# Reshaping a minibinder against a bacterial universal stress protein

The binder covered a surface of a bacterial universal stress protein made of an exposed strand edge, a neighbouring helix with both greasy and acidic side chains, and a recess lined by loops and helix ends. The starting design, 70 residues long, laid its third strand along that edge and its helix against the target's helix, with the connecting loop reaching into the recess.

Target sequence: MEIKKILFPTDFMEGTVQAIPYAVDLAKKYGARLYIIHVIHEVTRATGLYVPHIAVDELYKSMQAEAEKEITRVYLEELRGFGDVEYKVLTGIPYEEIINFAENNAMNMIVMGTHGRKGLDRLFFGSTAEKVVKGAHCPVLTVRAKEFSE

Starting binder: EPKVEVVLTTDENGNLVISFFAEGVLVLQVAIPPDDDDGDDDLAYFGLAFQIRSQLKFARKLARRRRRAQ

The predicted pose of the binder on its target:
């Protein structure tokens, strides 16, 4: 099995940021390209009382621009000296978009962080991570976030 | 800059409703469908905190439009 494409889905939270060093290390060791993606969650409606022509498209464009800025800002230090990386911002249901992106782009591995509740070790799989593990066509490496003291 | 207050509620269909008010006036309301997993506090909207922050920025833009229209 050759590992050439590694997918790292991010929600920009600290638990997910703690996982990126593992994805980078594996990408370096395999000589693989790292794909960092964020999924903007779809909405059922968006309304504004003083903007009668608010299209959901305008909201999504704003959120897309913010996600593109954030994805580079948050991972700048972790990716220092590693240039084989591609960033994508998608819109949809996160677990579905992650699974579909991995399949459609022939990802060989998914590396993702899990989010546990503070002070609770039993919840290392959030609903997104659980569904990705169950539905992905490639290996999924989950990285457990360290608990925050105090 | 206009202060924007954020209120989170759940509608009758189970959607998470995020309402943004500037000076008591609703300027943006967004509904996100429920996760199929009905775990109590396990509703992990992937990136929810970041999404709310992004929507707040957009709501401030809308609040500025409202002020100019006055």
């Amino acid at each position: 099995m050759e590992i050439k494409k590694i997918l790292f889905p991010t929600d920009f939270m600290e638990g997910t940021v703690q996982a990126i060093p593992y994805a980078v290390d594996l990408a370096k060791k395999y000589g693989a390209r790292l794909y960092i993606i964020h999924v903007i969650h779809e909405v059922t409606r968006a309304t504004g009382l003083y903007v009668p022509h608010i299209a959901v498209d305008e909201l999504y464009k704003s959120m897309q621009a913010e996600a593109e800025k954030e994805i580079t800002r948050v991972y700048l230090e972790e990716l220092r000296g590693f240039g084989d990386v591609e960033y994508k911002v998608l819109t949809g249901i996160p677990y579905e978009e992650i699974i579909n992106f991995a399949e459609n782009n022939a990802m060989n591995m998914i590396v993702m962080g899990t989010h546990g509740r503070k002070g609770l070790d039993r919840l290392f799989f959030g609903s997104t991570a659980e569904k990705v593990v169950k539905g992905a066509h490639c290996p999924v490496l989950t990285v457990r976030a360290k608990e925050f003291s105090e | 800059e206009p202060k924007v207050e954020v209120v989170l509620t759940t509608d009758e269909n189970g959607n998470l409703v995020i309402s943004f008010f500037a000076e008591g006036v609703l300027v943006l309301q967004v509904a996100i469908p429920p996760d199929d997993d009905d775990g109590d506090d396990d509703l992990a909207y992937f990136g929810l905190a970041f999404q709310i922050r992004s929507q707040l920025k957009f709501a401030r833009k809308l609040a500025r439009r409202r002020r100019r229209a006055q």

Every structure here was predicted, and every verdict on binding was computed from those models rather than measured. Each mutant was built on the running best and compared with it.

## Asn15His and Val17Tyr

The first mutant had histidine in place of Asn15 and tyrosine in place of Val17, on the binder's second strand. Both old residues grazed target Arg45, and Asn15 also brushed target Thr44. It ranked worse than the starting design. No reliable pose emerged, so contacts could not explain the loss.

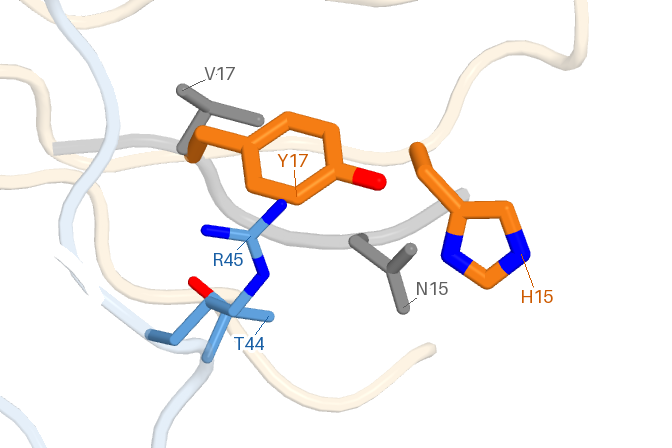
Asn15His and Val17Tyr near target Thr44 and Arg45, with old side chains gray, new ones orange and target residues blue. These views use one predicted model apiece and draw its polar contacts as dashes; the text follows the consensus of the predictions, so the two can differ.

## Leu28Pro and Phe58Leu

Proline went in place of Leu28, a third-strand residue skimming target Thr47, and leucine in place of Phe58, a helix residue resting on target Glu58, Leu59 and Ser62. The pair was predicted to weaken binding greatly, and the binder could not be placed with confidence. Proline lacks a backbone NH and may have disturbed the strand, though either mutation could be responsible.

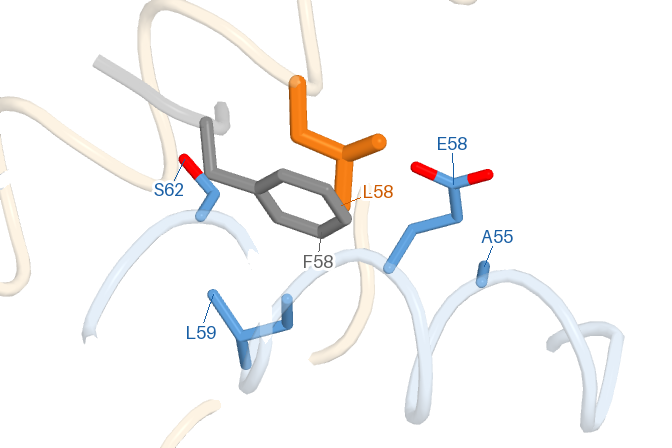
Phe58Leu beside target Ala55, Glu58, Leu59 and Ser62.

## Ile32Tyr and Asp37Glu

This mutant carried tyrosine in place of Ile32, which lay against target His41 from the third strand, and glutamate in place of Asp37, a loop residue with no lasting contact. The ranking hardly moved, and the starting design stayed. The tyrosine extended to target Glu42 and Val43, but covering more surface brought no evident benefit.

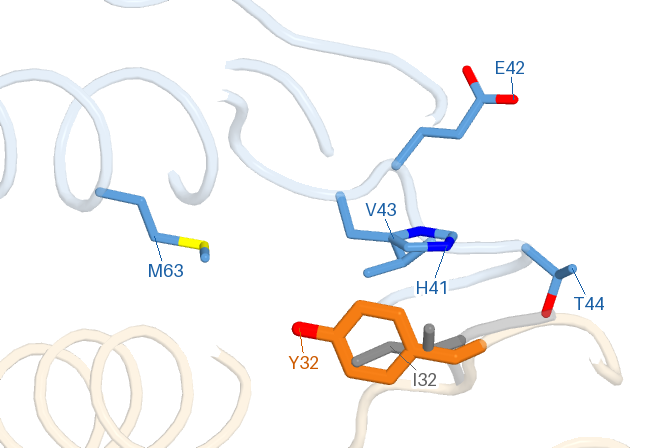
Ile32Tyr with target His41, Glu42, Val43, Thr44 and Met63.

## Ile18Val, Leu43Lys and Gln55Met

Next came valine in place of Ile18 on the second strand, lysine in place of Leu43 in the loop, and methionine in place of Gln55 on the helix. Only Gln55 had a steady partner, target Met63. The mutant ranked better and became the running best. Met55 lay against both Leu59 and Met63 of the target. A nonpolar side chain plausibly suited that greasy patch, although its contribution was not isolated.

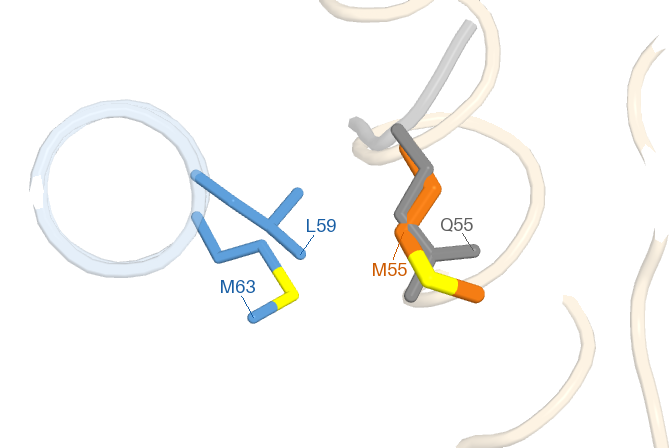
Gln55Met beside target Leu59 and Met63.

## Phe50Glu and Arg53Glu

The binder's helix received glutamate in place of both Phe50 and Arg53. Phe50 had nestled among target Phe12, Glu66, Ala67 and Glu70, while Arg53 had no persistent partner in the running best. Predicted binding weakened. The pose shifted, and Glu50 kept its packing only with target Phe12 while sitting close to target Glu70. Charge repulsion and loss of the ring probably both hurt.

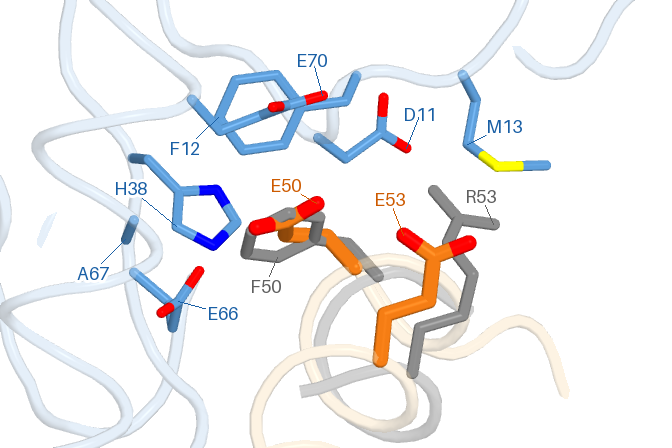
Phe50Glu and Arg53Glu near target Phe12, Glu66, Ala67 and Glu70.

## Leu8Gln and Leu28Tyr

Glutamine went in place of Leu8, on the first strand and off the interface, and tyrosine in place of Leu28, which by now brushed target Val51 and Leu59. These mutations were predicted to strengthen binding, and both were carried forward. Tyr28 settled onto target Leu59, suggesting that the larger ring reached a surface leucine had only skimmed. A contribution from Gln8 could not be excluded.

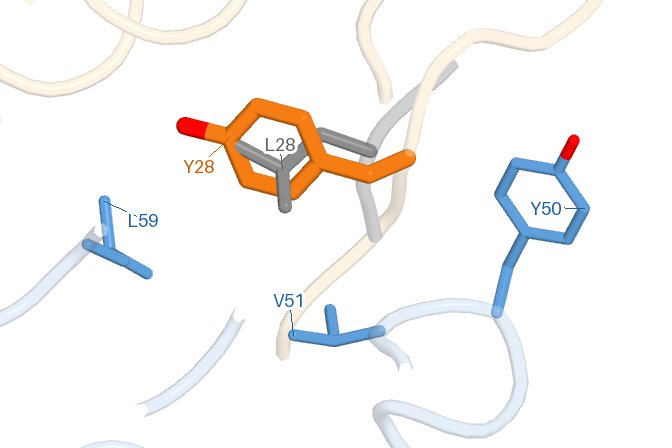
Leu28Tyr with target Tyr50, Val51 and Leu59.

## Ala44Ser and Ser54Tyr

Here serine stood in place of Ala44, a loop residue lightly touching target His115 and Ser127, and tyrosine in place of Ser54, which faced target Met63 and Glu66 from the helix. The mutant ranked far worse. Tyr54 added target Ser62, but binder Lys57 lost its packing against target Glu66, as did binder Phe58 against target Glu58. The bulky ring may have wedged the helices apart.

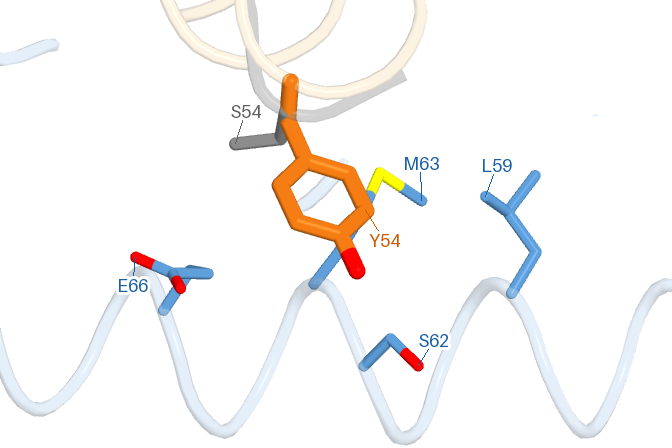
Ser54Tyr against target Leu59, Ser62, Met63 and Glu66.

## Gly39Asp and Phe46Trp

The loop took aspartate in place of Gly39, which had no regular contact, and tryptophan in place of Phe46, which filled the recess formed by target Pro9, Thr10, Asp11, Pro94 and Thr128. Predicted binding was essentially unchanged, and neither mutation was kept. Trp46 also reached target His38, Val39 and Ile98, but lost the backbone hydrogen bond to target His41. Other loop contacts slipped too, so gains and losses may have cancelled.

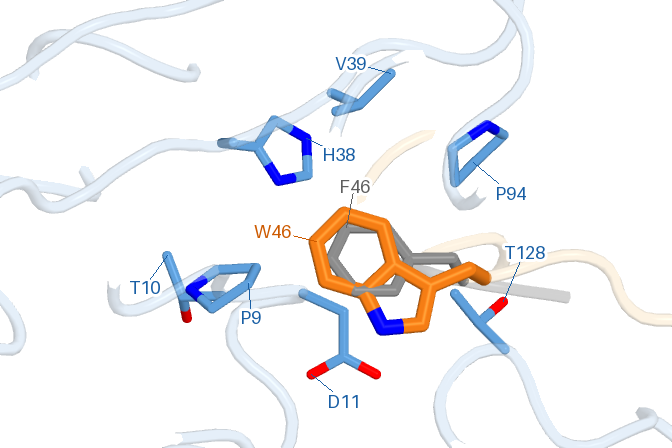
Phe46Trp among target Pro9, Thr10, Asp11, His38, Val39, Pro94 and Thr128.

## Asn15Gln, Val30Ile and Ser54Arg

This mutant combined glutamine in place of Asn15, then free of the target; isoleucine in place of Val30, a third-strand residue on target Val43; and arginine in place of Ser54, beside target Met63 and Glu66. It fell far below the running best and gave no dependable pose. Crowding at binder position 54 was again a possible cause.

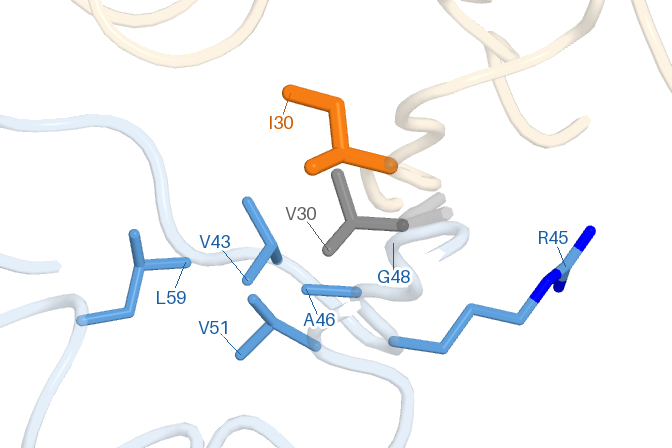
Val30Ile near target Val43, Ala46, Val51 and Leu59.

## Ala31His and Phe58Trp

Histidine went in place of Ala31, whose third-strand backbone paired with target Thr44, and tryptophan in place of Phe58, which leaned on target Glu58 and Leu59. A large loss of binding was predicted. Yet His31 added hydrogen bonds to target Arg45, Trp58 reached target Ser62, and the strand pairing lengthened. The contacts did not account for this result.

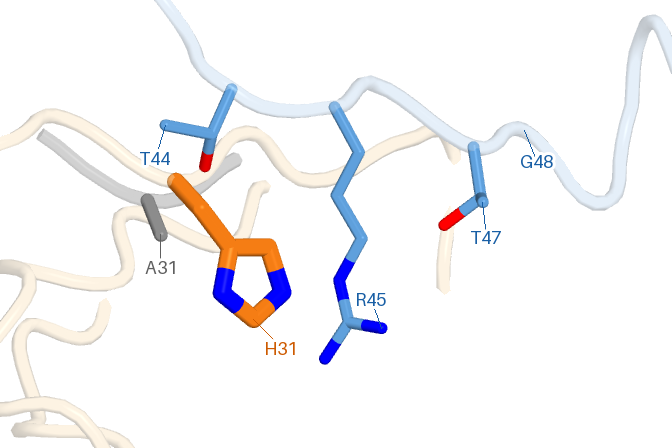
Ala31His beside target Thr44, Arg45, Thr47 and Gly48.

## Ile32Val and Ser54Asn

The mutations were valine in place of Ile32, which touched target His41 and Val43, and asparagine in place of Ser54, against target Met63 and Glu66. The result ranked far worse, and its placement was uncertain. Even modest growth at binder position 54 may have been too much, though trimming Ile32 could also have cost packing.

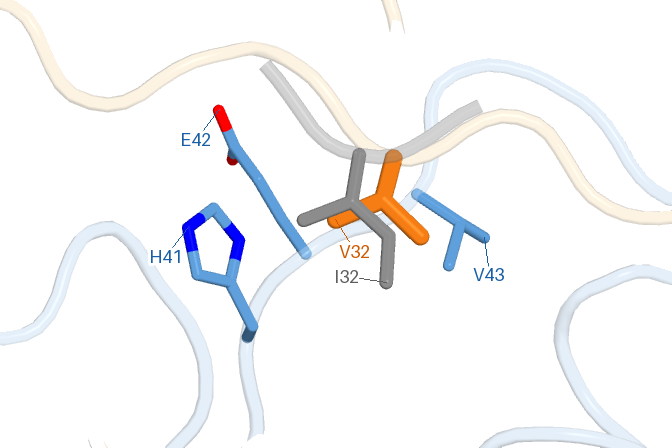
Ile32Val with target His41, Glu42 and Val43.

## Asp36Asn and Phe50Trp

Asparagine stood in place of Asp36, a loop residue contacting target Ser127 and Lys131, and tryptophan in place of Phe50, among target Phe12, Glu66, Ala67 and Glu70. The pair was predicted to weaken binding. Trp50 kept the same neighbours, but Asn36 lost target Lys131 and binder Ser54 lost target Glu66. Either removing a charge near the lysine or enlarging the ring could have been the cost.

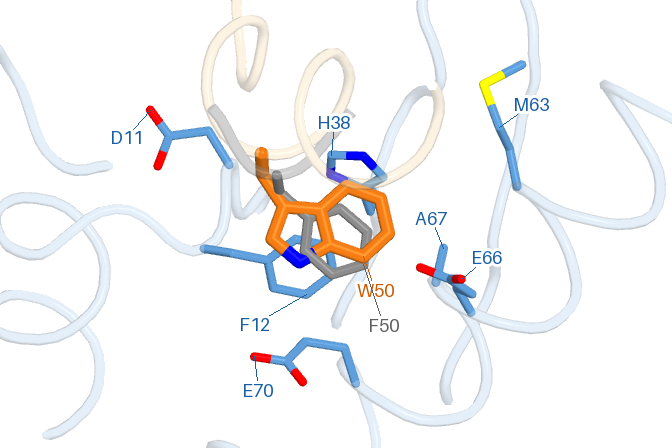
Phe50Trp among target Phe12, Met63, Glu66, Ala67 and Glu70.

## Tyr28Asp and Gln51Arg

This mutant had aspartate in place of Tyr28, which covered target Leu59, and arginine in place of Gln51. From the helix, Gln51 had fitted between target His41 and Met63, hydrogen bonding to the His41 backbone. The ranking dropped steeply, and no trustworthy pose remained. Both mutations brought charge to packed positions, which was probably hard to accommodate.

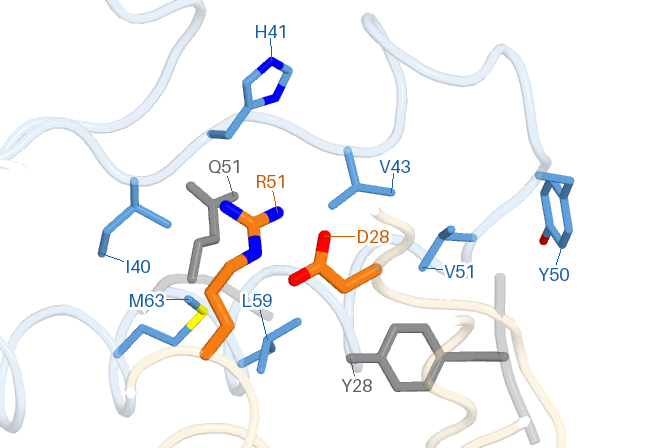
Gln51Arg and Tyr28Asp near target His41, Val43, Leu59 and Met63.

## Ala22Asn and Tyr45Arg

Asparagine went in place of Ala22, a second-strand residue without a steady partner, and arginine in place of Tyr45, a loop residue lying on target His41. The mutant ranked better and took over as the running best. The new arginine only grazed that histidine. Elsewhere, binder Asp11 formed a salt bridge with target Arg45, binder Gln29 paired backbones with target Thr47, and binder Val30 met target Ala46. The benefit may have been indirect, through better seating of the sheet, and could not be assigned to either mutation.

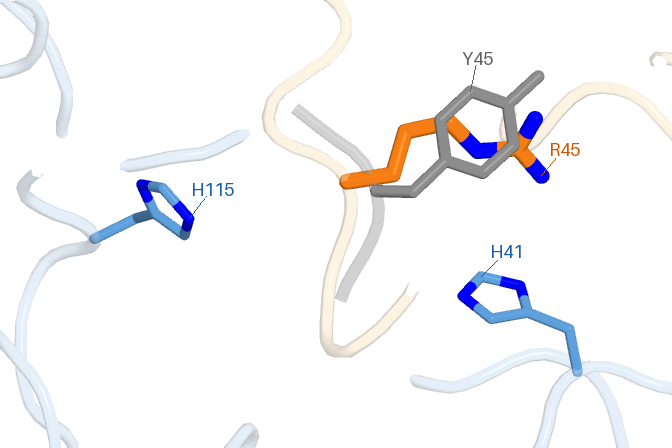
Binder Tyr45Arg beside target His41 and His115.

## Phe46His and Gln51Thr

Histidine came in place of Phe46, the occupant of the recess, and threonine in place of Gln51, the partner of target His41 and Met63. Binding was predicted to be much weaker. His46 touched only target Met13, and Thr51 lost the hydrogen bond to the target backbone, presumably because it was too short.

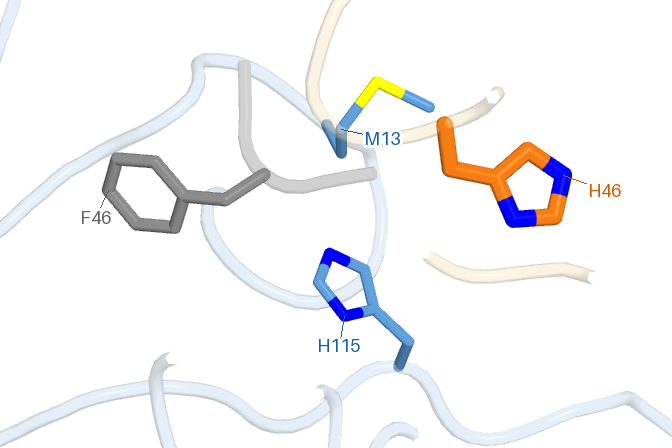
Phe46His near target Met13 and His115, with the old binder laid onto the new pose.

## Ala31Glu, Phe50Ile and Lys57Arg

This mutant put glutamate in place of Ala31, paired with target Thr44 and Arg45; isoleucine in place of Phe50, between target Phe12 and the target's helix; and arginine in place of Lys57, salt-bridged to target Glu66. It ranked far worse. Arg57 preserved its bridge, and Glu31 gained one to target Arg45 while binder Asp11 lost its own. Ile50 retained only target Phe12, making lost helix packing a likely contributor.

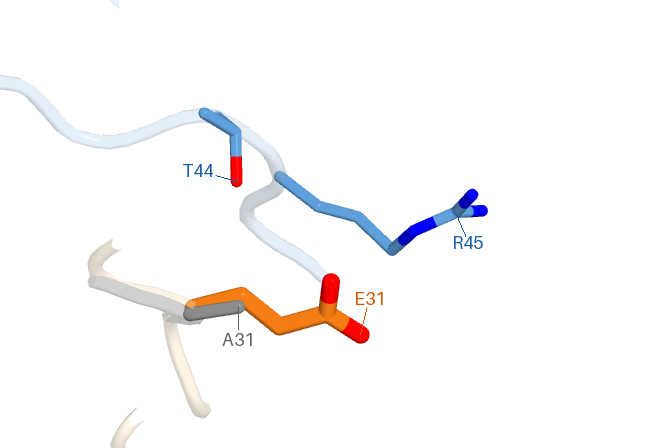
Ala31Glu beside target Thr44 and Arg45.

## Asn22Gln, Ala44Pro and Ala49Pro

Glutamine went in place of Asn22, off the interface, and proline in place of both Ala44 and Ala49. Ala44 had skimmed target His115 and Arg117, and Ala49 target Met13. Predicted binding fell sharply, with no convincing pose. The prolines may have strained the loop and the start of the helix.

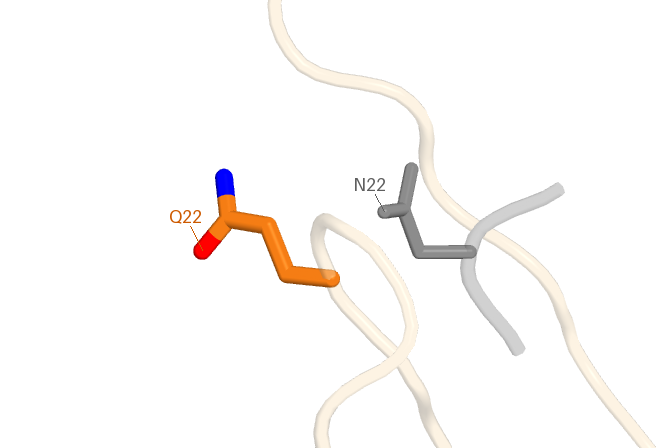
Asn22Gln, with the mutant laid onto the earlier design's pose and no target residue close enough to draw.

## Leu48Asn, Gln51Glu and Phe58Met

The helix took asparagine in place of Leu48, which brushed target His41; glutamate in place of Gln51, between target His41 and Met63; and methionine in place of Phe58, on target Glu58, Leu59 and Ser62. Together they ranked far worse. Asn48 bonded to the backbone of target Asp11, and Glu51 kept its hydrogen bond but lost its packing. Met58 held only target Glu58. The new polar contact apparently could not repay the lost packing.

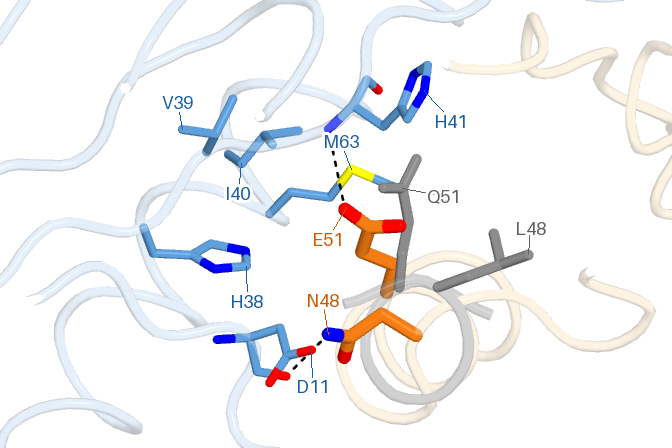
Gln51Glu and Leu48Asn near target Asp11, His41 and Met63.

## Val27Leu and Phe46Arg

Leucine stood in place of Val27, a third-strand residue that paired backbones with target Leu49 and touched target Tyr50, and arginine in place of Phe46, in the recess. The mutant ranked about level with the running best and was not kept. The pose shifted, and neither new residue held a steady contact. Why those losses cost so little was unclear.

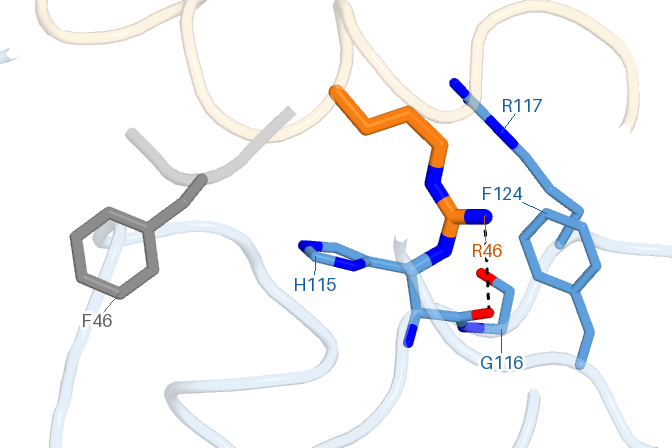
Phe46Arg near target His115, Gly116, Arg117 and Phe124, with the old binder laid onto the new pose.

## The final design and what the target favored

The best design was the Ala22Asn and Tyr45Arg mutant, which also inherited Gln8, Val18, Tyr28, Lys43 and Met55. It ranked far better than the start, with a confidently predicted interface.

Final binder: EPKVEVVQTTDENGNLVVSFFNEGVLVYQVAIPPDDDDGDDDKARFGLAFQIRSMLKFARKLARRRRRAQ

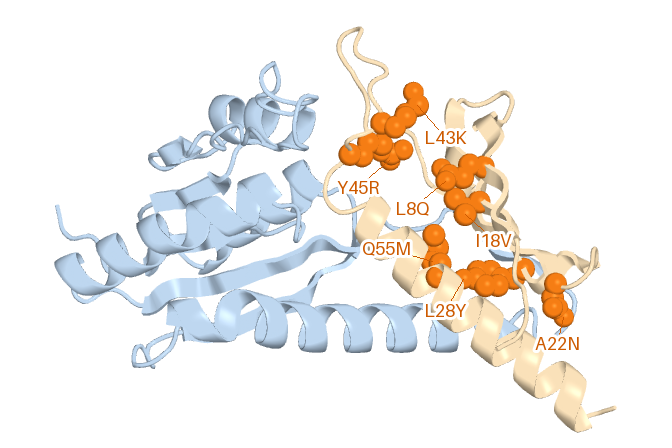
The final complex, with the target pale blue, the binder pale orange and side chains that differ from the start as orange spheres.

The predictions favored a binder strand pairing with the target's edge through Val27, Gln29 and a small Ala31, with binder Asp11 opposite target Arg45. They also favored nonpolar or aromatic cover for target Leu59 and Met63, supplied by binder Tyr28 and Met55.

On the binder's helix, the preferred residues were phenylalanine at 50 and 58, glutamine at 51 to reach the backbone of target His41, and a small serine at 54. Basic residues at 57, 61 and 65 faced target Glu66 and Glu58. Binder Phe46 filled the recess, but mutants carrying tryptophan or arginine there ranked about the same, so its extensive contacts did not make it essential.

Because mutations always came in groups, these preferences remained inferences. Within that limit, the predictions argued against bulk at binder positions 31 and 54, replacement of Phe50, Gln51 or Phe58, acid facing target Glu70, and proline in the pairing strand or near the start of the helix.